Designing a nanobody against barrier-to-autointegration factor 1

The target is barrier-to-autointegration factor 1 from Plakobranchus ocellatus: MTSRSKKSEDFQNEPIEDKLVSEVPGIGKTLGVKLASADIDKAYKVLAQFLMCDKKDAKFKDWLQKTCKANEEQQRDCFDAMKDWCSQHGL

The starting nanobody, numbered sequentially rather than by an antibody scheme: EVQLVESGGGLVQPGGSLRLSCAASGFTSDIFLYAWFRQAPGKEREFVAESFSSTYTNYGASVVGRFTMSRDDSKNTVYLQMNSLRAEDTAVYYCAAVTRRGRNLIKAYWGQGTLVTVSS

Folding the sequences together gives this model.
């Protein structure tokens, strides 16, 4: 499979549990540190924000950019990860 | 019963201040995120402020520098201090709380809202 990574495949197919924020597709070590400094150190906290944004593309991406300075590609990858996870897990 | 109850809304002149409160009751799961949102007539709900912990708060661009969110965990209450109010701040303000039960159950709760009107 030519998916971006095992990271993307694992994330959408697994329960969120206590996964670190850096396990979210689009969130690497650098963005993960920035998010953790805002106490967003777990994937489920990013998921919570996605839900609070009503799963809206523009709202969630704007929040991500302002919170950790994610670029457009990182915003897209993270948004798609949240959307796909919710689709797979009935949220 | 789980409830979030906002209070402190009212009519205020431009440049004035209001302090909103949101009291959380009946929660048996840990609240890990409190947030304030607002909705003006005919518009989509807008993010105002959020706190994942008592030491860090994120703000929406339209309110940063004017609004301050705080938490009092001993009273299960969050506050929104709104200063330098403008006509465009007129909206119903909603408190939200997000809980986590176990490893996978994440649930959001919303209050009924409190109306803030900024009018000369």

Every structure and binding outcome here is predicted, and nothing has been measured.

Should I prioritize F32N when choosing which binders to make?

Prediction: No, binding falls. The binder's Phe32, in CDR1, rests against the target's Tyr44, Lys45 and Ala48. Asparagine keeps only Tyr44, and although neighbouring Leu33 reaches Ala48, the patch probably needs a broad nonpolar side chain.

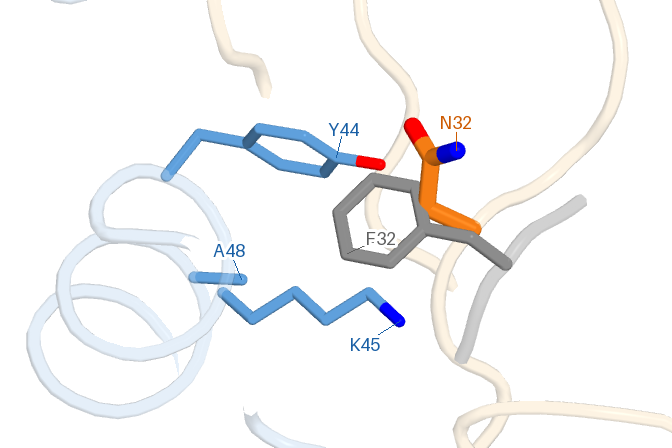
F32N beside target Tyr44, Lys45 and Ala48, with the old side chain gray, the new one orange and target residues blue. Here and below, any dashes link polar atoms that lie close in one sampled model; the text goes by what most predictions agree on, which may be fewer bonds.

If we introduce F52T, should we expect the binder to improve?

Prediction: No, expect a decline. In CDR2, threonine trades Phe52's packing against target Ile40 and Lys45 for a hydrogen bond to Asp39, apparently a poor exchange. Binder Glu50 also loses its hydrogen bond to target Trp63.

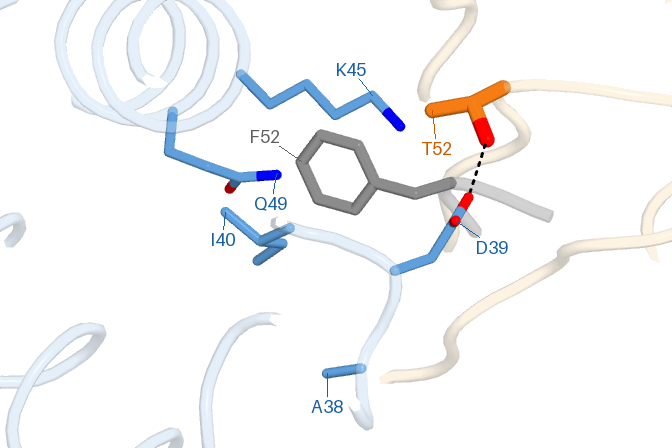
F52T near target Asp39, Ile40 and Lys45.

How does Y56N affect recognition of the target?

Prediction: Recognition looks essentially the same, so the parent stays. CDR2's Tyr56 touches target Ala38. Asparagine keeps that contact, adds Asp39 and hydrogen-bonds to the Ser37 backbone, suggesting that a ring is optional here.

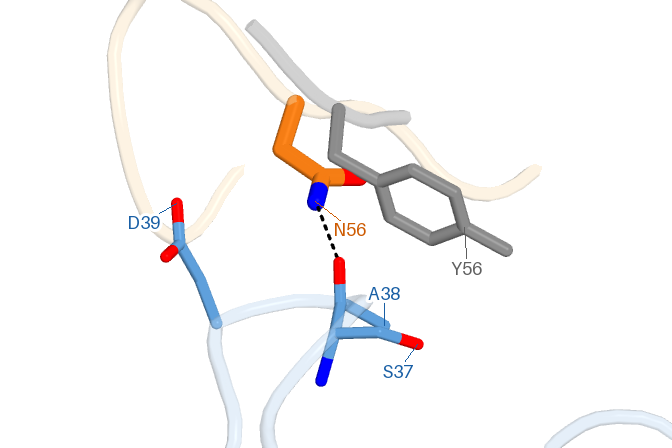
Y56N near target Ser37, Ala38 and Asp39.

Does L33F/E50R/F52L/Y56F help or harm binding?

Prediction: It harms binding greatly, and no reliable complex emerges. Replacing Glu50, which bonds to target Trp63, reverses a charge, while Phe52 loses its ring. Either could matter, but the four changes cannot be separated.

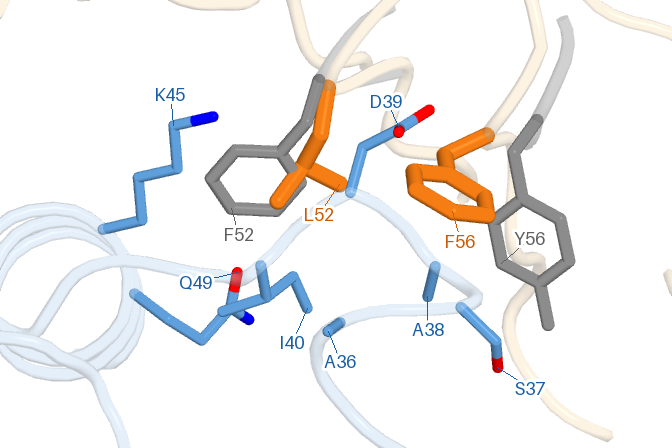
F52L and Y56F, overlaid on the parent's pose, near target Ala38, Ile40 and Lys45.

Would E50M/F52E/S53N/I106W be preferred over the parent?

Prediction: No, the parent binds far better, and the candidate has no convincing placement. Possible causes include a charge at binder position 52, beside the target's nonpolar Ile40, and a bulky tryptophan where CDR3's Ile106 meets target Tyr44.

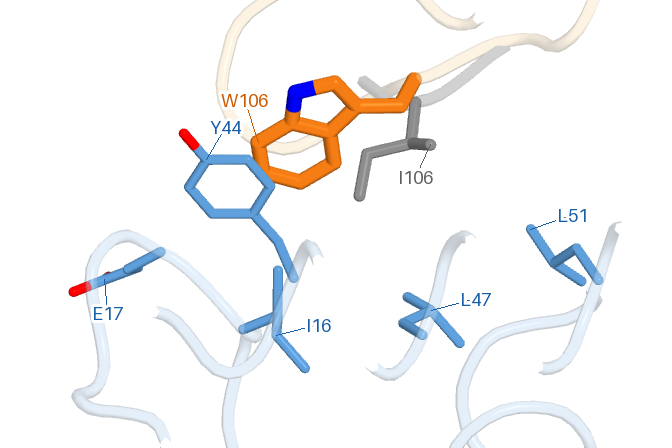
I106W, overlaid on the parent's pose, near target Tyr44, Leu47 and Leu51.

Is N58Q worth prioritizing?

Prediction: Yes, binding rises, and this candidate becomes the parent. CDR2's Asn58 only grazes target Trp63 and Thr67. Glutamine is one carbon longer, which seems to let its amide reach Thr67 and form a hydrogen bond.

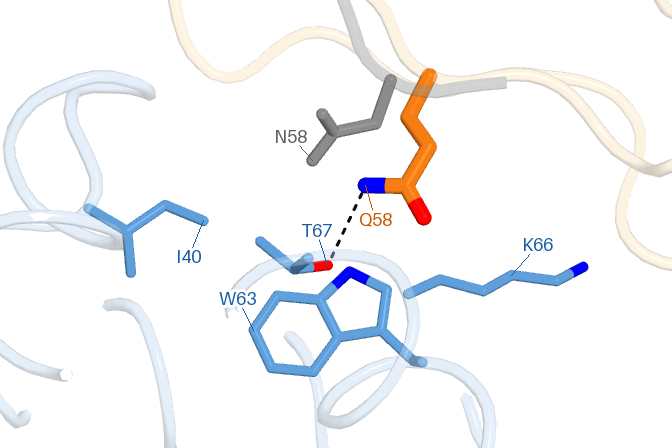
N58Q near target Trp63 and Thr67.

Should we expect an improvement from A35R/A96E/V98T/I106V?

Prediction: No, expect a steep decline, with no dependable binding position. The parent's Ala35, Ala96 and Val98 lie by target Met52, and its Ile106 contacts Tyr44, Leu47, Ala48 and Leu51. Adding charged and polar groups while trimming Ile106 plausibly suits this hydrophobic surface badly.

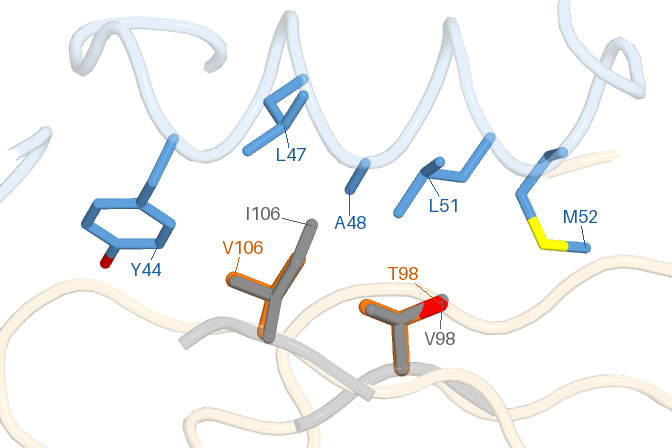
I106V and V98T, overlaid on the parent's pose, near target Tyr44, Ala48 and Met52.

What does F52Y do to recognition?

Prediction: Recognition suffers. Tyrosine keeps target Ile40 and Lys45, touches Asp39, and hydrogen-bonds to Gln49 and the Lys45 backbone. Losses elsewhere may outweigh this: the binder's Glu50 bond to Trp63, Ser53 packing on Asp39 and Ile106 packing on Ala48.

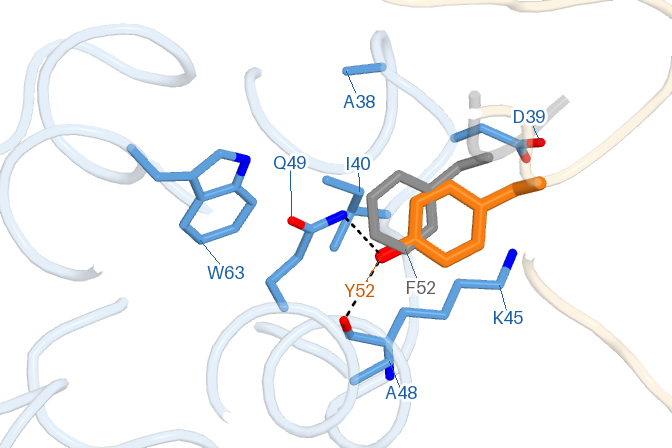
F52Y near target Ile40, Lys45 and Gln49.

Plainly, does L33S help or harm?

Prediction: It harms binding greatly. CDR1's Leu33 merely brushes target Ala48, Gln49 and Met52, and serine brushes only Met52. The three contacts lost with F52Y disappear again, while binder Glu50 gains Met52 and Gln58 bonds to Trp63. These shifts hardly explain so large a drop; leucine may support the surrounding loops.

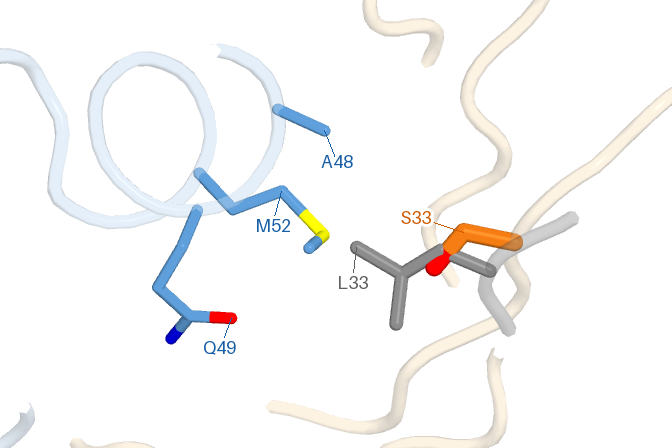
L33S near target Ala48, Gln49 and Met52.

Would F52Y/S53P/V98I/R103Y engage the target better than the parent?

Prediction: No, the parent binds far better, and no trustworthy complex forms. Proline lacks the hydroxyl of Ser53, which bonds to target Asp39, and tyrosine cannot replace Arg103's salt bridge to target Glu17. No single change can be blamed.

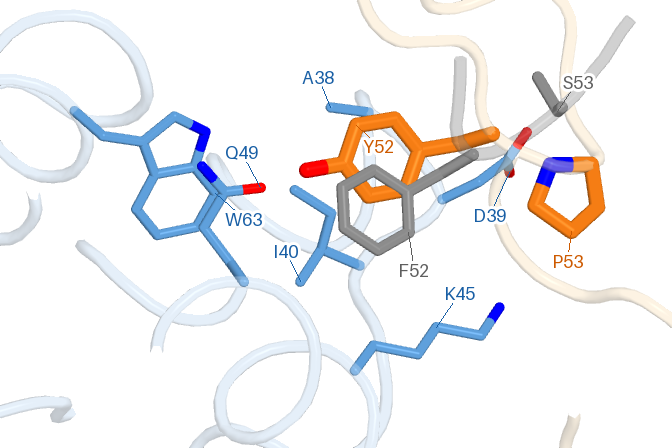
F52Y and S53P, overlaid on the parent's pose, near target Asp39, Ile40 and Lys45.

Should L33V/F52I/Y56V/R100Y be a priority?

Prediction: No, binding falls sharply. The binder's Val33 touches Met52, Ile52 retains Ile40 and Lys45, and Val56 moves from Ala38 to Asp39. In CDR3, Tyr100 keeps target Tyr44 and the Glu17 backbone bond and adds Ile16, but forfeits arginine's salt bridge to Asp18. That may contribute, as may the loss of binder Glu50's bond to Trp63.

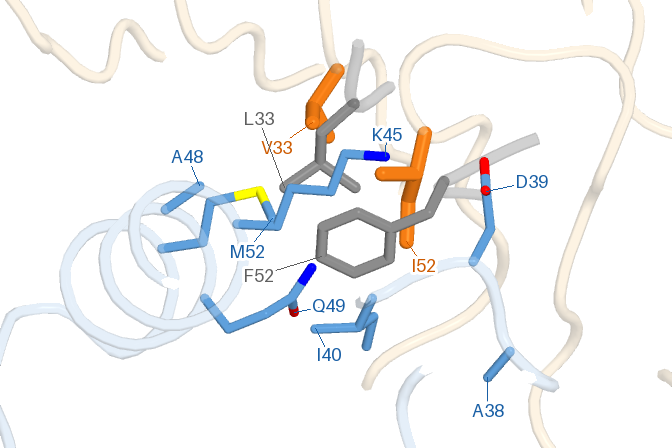
F52I and L33V near target Ile40, Lys45 and Met52.

If we introduce F32Y/E50G/Y56S/I106L, will the binder improve?

Prediction: No, expect a large decline. The nanobody docks differently: its Tyr32 moves to target Pro15, Leu106 to Glu14, Pro15 and His89, and Ser56 to Tyr44. Glycine cannot make Glu50's bonds to target Gln49 and Trp63, but what triggers the move is unclear.

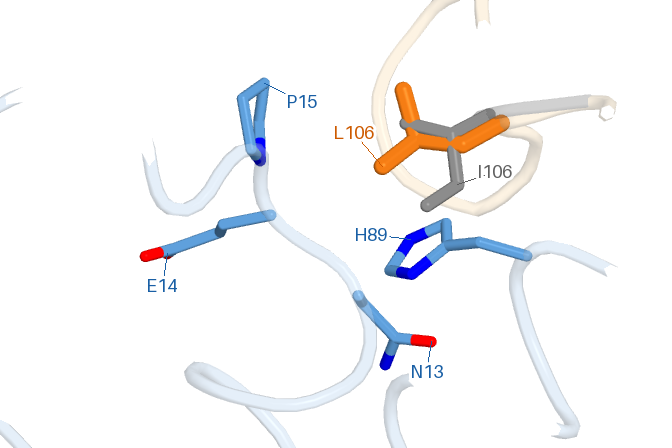
I106L near target Glu14, Pro15 and His89, with the parent overlaid on the candidate's pose.

How is recognition affected by F32I/L33Y/F52L/S53L?

Prediction: Recognition suffers badly, leaving no credible docking arrangement. Both binder rings flanking target Lys45 are removed, along with the hydroxyl facing Asp39. This fits the earlier losses at positions 32 and 52, without isolating either.

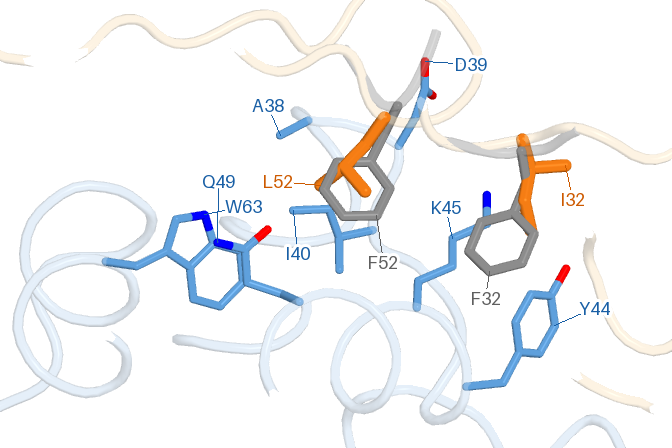
F52L and F32I, overlaid on the parent's pose, near target Ile40, Tyr44 and Lys45.

Is S53T/R100I/R103T/N104R a help or a harm?

Prediction: A large harm. The binder's salt bridges from Arg100 to target Asp18 and from Arg103 to Glu17 vanish, and it sits differently. Its Thr53 has no lasting contact, Ile100 touches Glu17, and Thr103 and Arg104 only skim Pro15. Positive charge probably needs precise placement against this acidic loop.

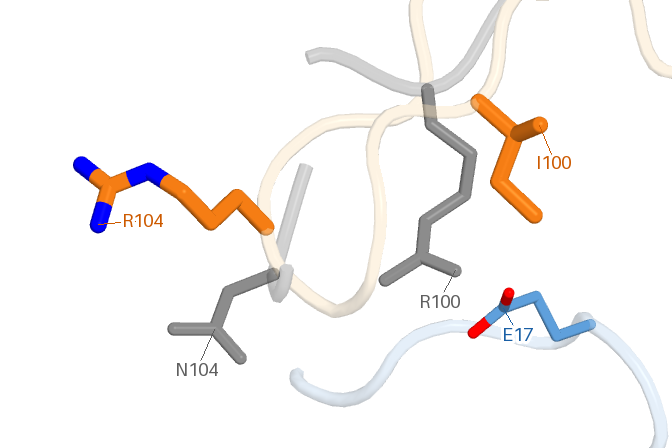
R100I and N104R with target Glu17, the parent overlaid on the candidate's pose.

Would I106F be preferred over the parent?

Prediction: No, the parent binds better. Isoleucine fits against target Tyr44, Leu47, Ala48 and Leu51, whereas phenylalanine keeps only Leu47. Binder Arg103 also loses its backbone bond with Glu17, suggesting that the larger, flat ring displaces CDR3.

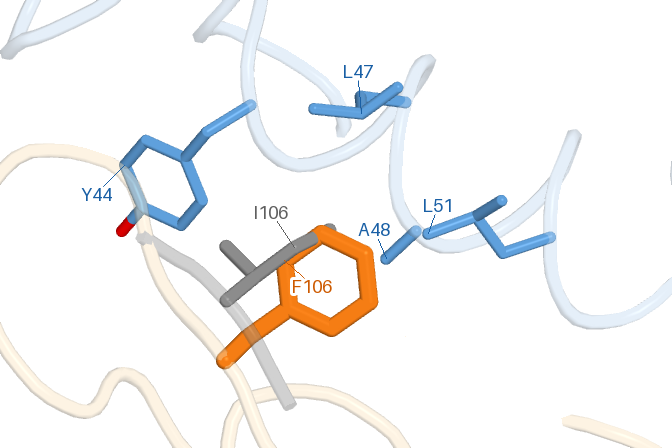
I106F near target Tyr44, Leu47, Ala48 and Leu51.

Should I prioritize Q58F?

Prediction: There is no particular reason to; binding is about unchanged, and Gln58 stays. Phenylalanine swaps the hydrogen bond to target Thr67 for packing on Trp63 and Lys66. That seems to offset the losses, which include binder Ser53's bond to Asp39 and Arg103's packing on Glu17.

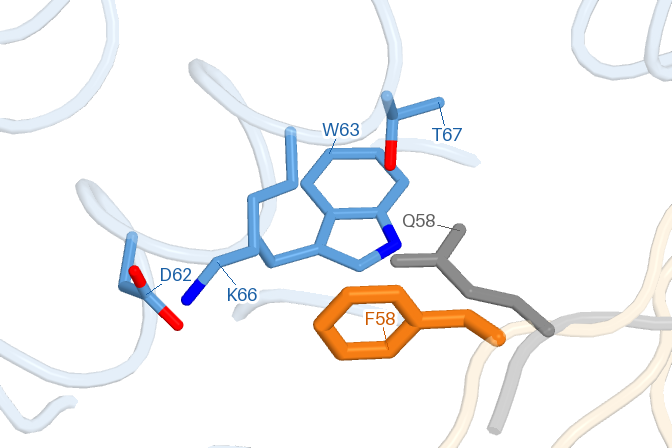
Q58F near target Trp63, Lys66 and Thr67.

Can we expect L33F/F52Y/T55D/R101I to improve the binder?

Prediction: Yes, improvement is expected, and this candidate becomes the parent. The binder's Phe33 settles against target Met52, Tyr52 again adds bonds to Gln49 and the Lys45 backbone, and Leu105 gains Trp85. Binder Ser53 loses its Asp39 bond and Val98 leaves Met52, while Asp55 and Ile101 make no stable contact. F52Y alone is unfavorable, so its companions evidently matter, though none can be credited individually.

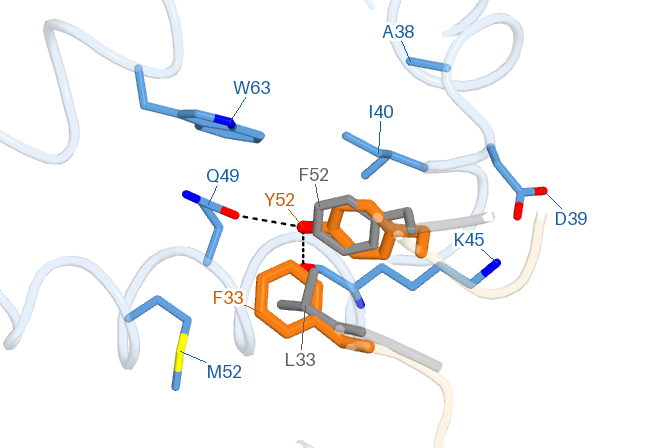
F52Y and L33F near target Lys45, Gln49 and Met52.

What effect does F32Q/E50L/V98L/R103I have on recognition?

Prediction: Recognition suffers greatly, and the nanobody shifts position. Its Gln32 leaves the target's Tyr44 patch, Leu50 trades the Gln49 bond for contact with Ala48, Leu98 moves from Ala48 to Trp85 and Leu91, and Ile103 abandons Glu17. Removing several anchors together probably undoes the original fit.

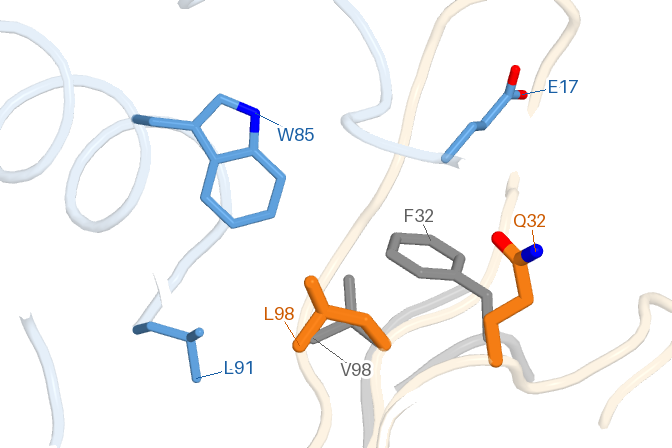
F32Q and V98L with target Glu17, Trp85 and Leu91, the parent overlaid on the candidate's pose.

The best design overall carries L33F/F52Y/T55D/N58Q/R101I and is predicted to bind far better than the start, with a confidently modelled interface: EVQLVESGGGLVQPGGSLRLSCAASGFTSDIFFYAWFRQAPGKEREFVAESYSSDYTQYGASVVGRFTMSRDDSKNTVYLQMNSLRAEDTAVYYCAAVTRIGRNLIKAYWGQGTLVTVSS

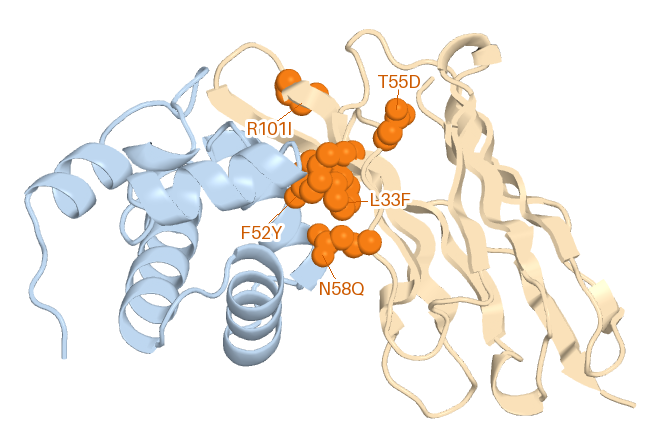
The whole final complex, with the target pale blue, the binder pale orange and side chains that differ from the start as orange spheres.

What does this target want from a binder?

The predictions favor nonpolar cover for the target helix spanning Tyr44 to Met52: an aromatic at binder position 32, branched Ile106, and a sizeable hydrophobic residue at 33, with Phe37, Ala96, Val98 and Trp110 completing the surface. Binder position 52 does best with a ring against target Ile40 and Lys45, tyrosine succeeding only alongside other changes.

Around this core, the best model pairs binder Arg100 and Arg103 with target Asp18 and Glu17, Glu44 with Lys59, Glu50 with Gln49, and Ser54 with Asp39, although none of these binder residues is tested alone. Binder position 56 accepts tyrosine or asparagine, and 58 favors glutamine or phenylalanine over asparagine.

The predictions argue against small polar residues at binder positions 32, 33 and 52, and against phenylalanine at 106. Less directly, they discourage placing charges against target Met52 or removing the arginines that face its acidic loop.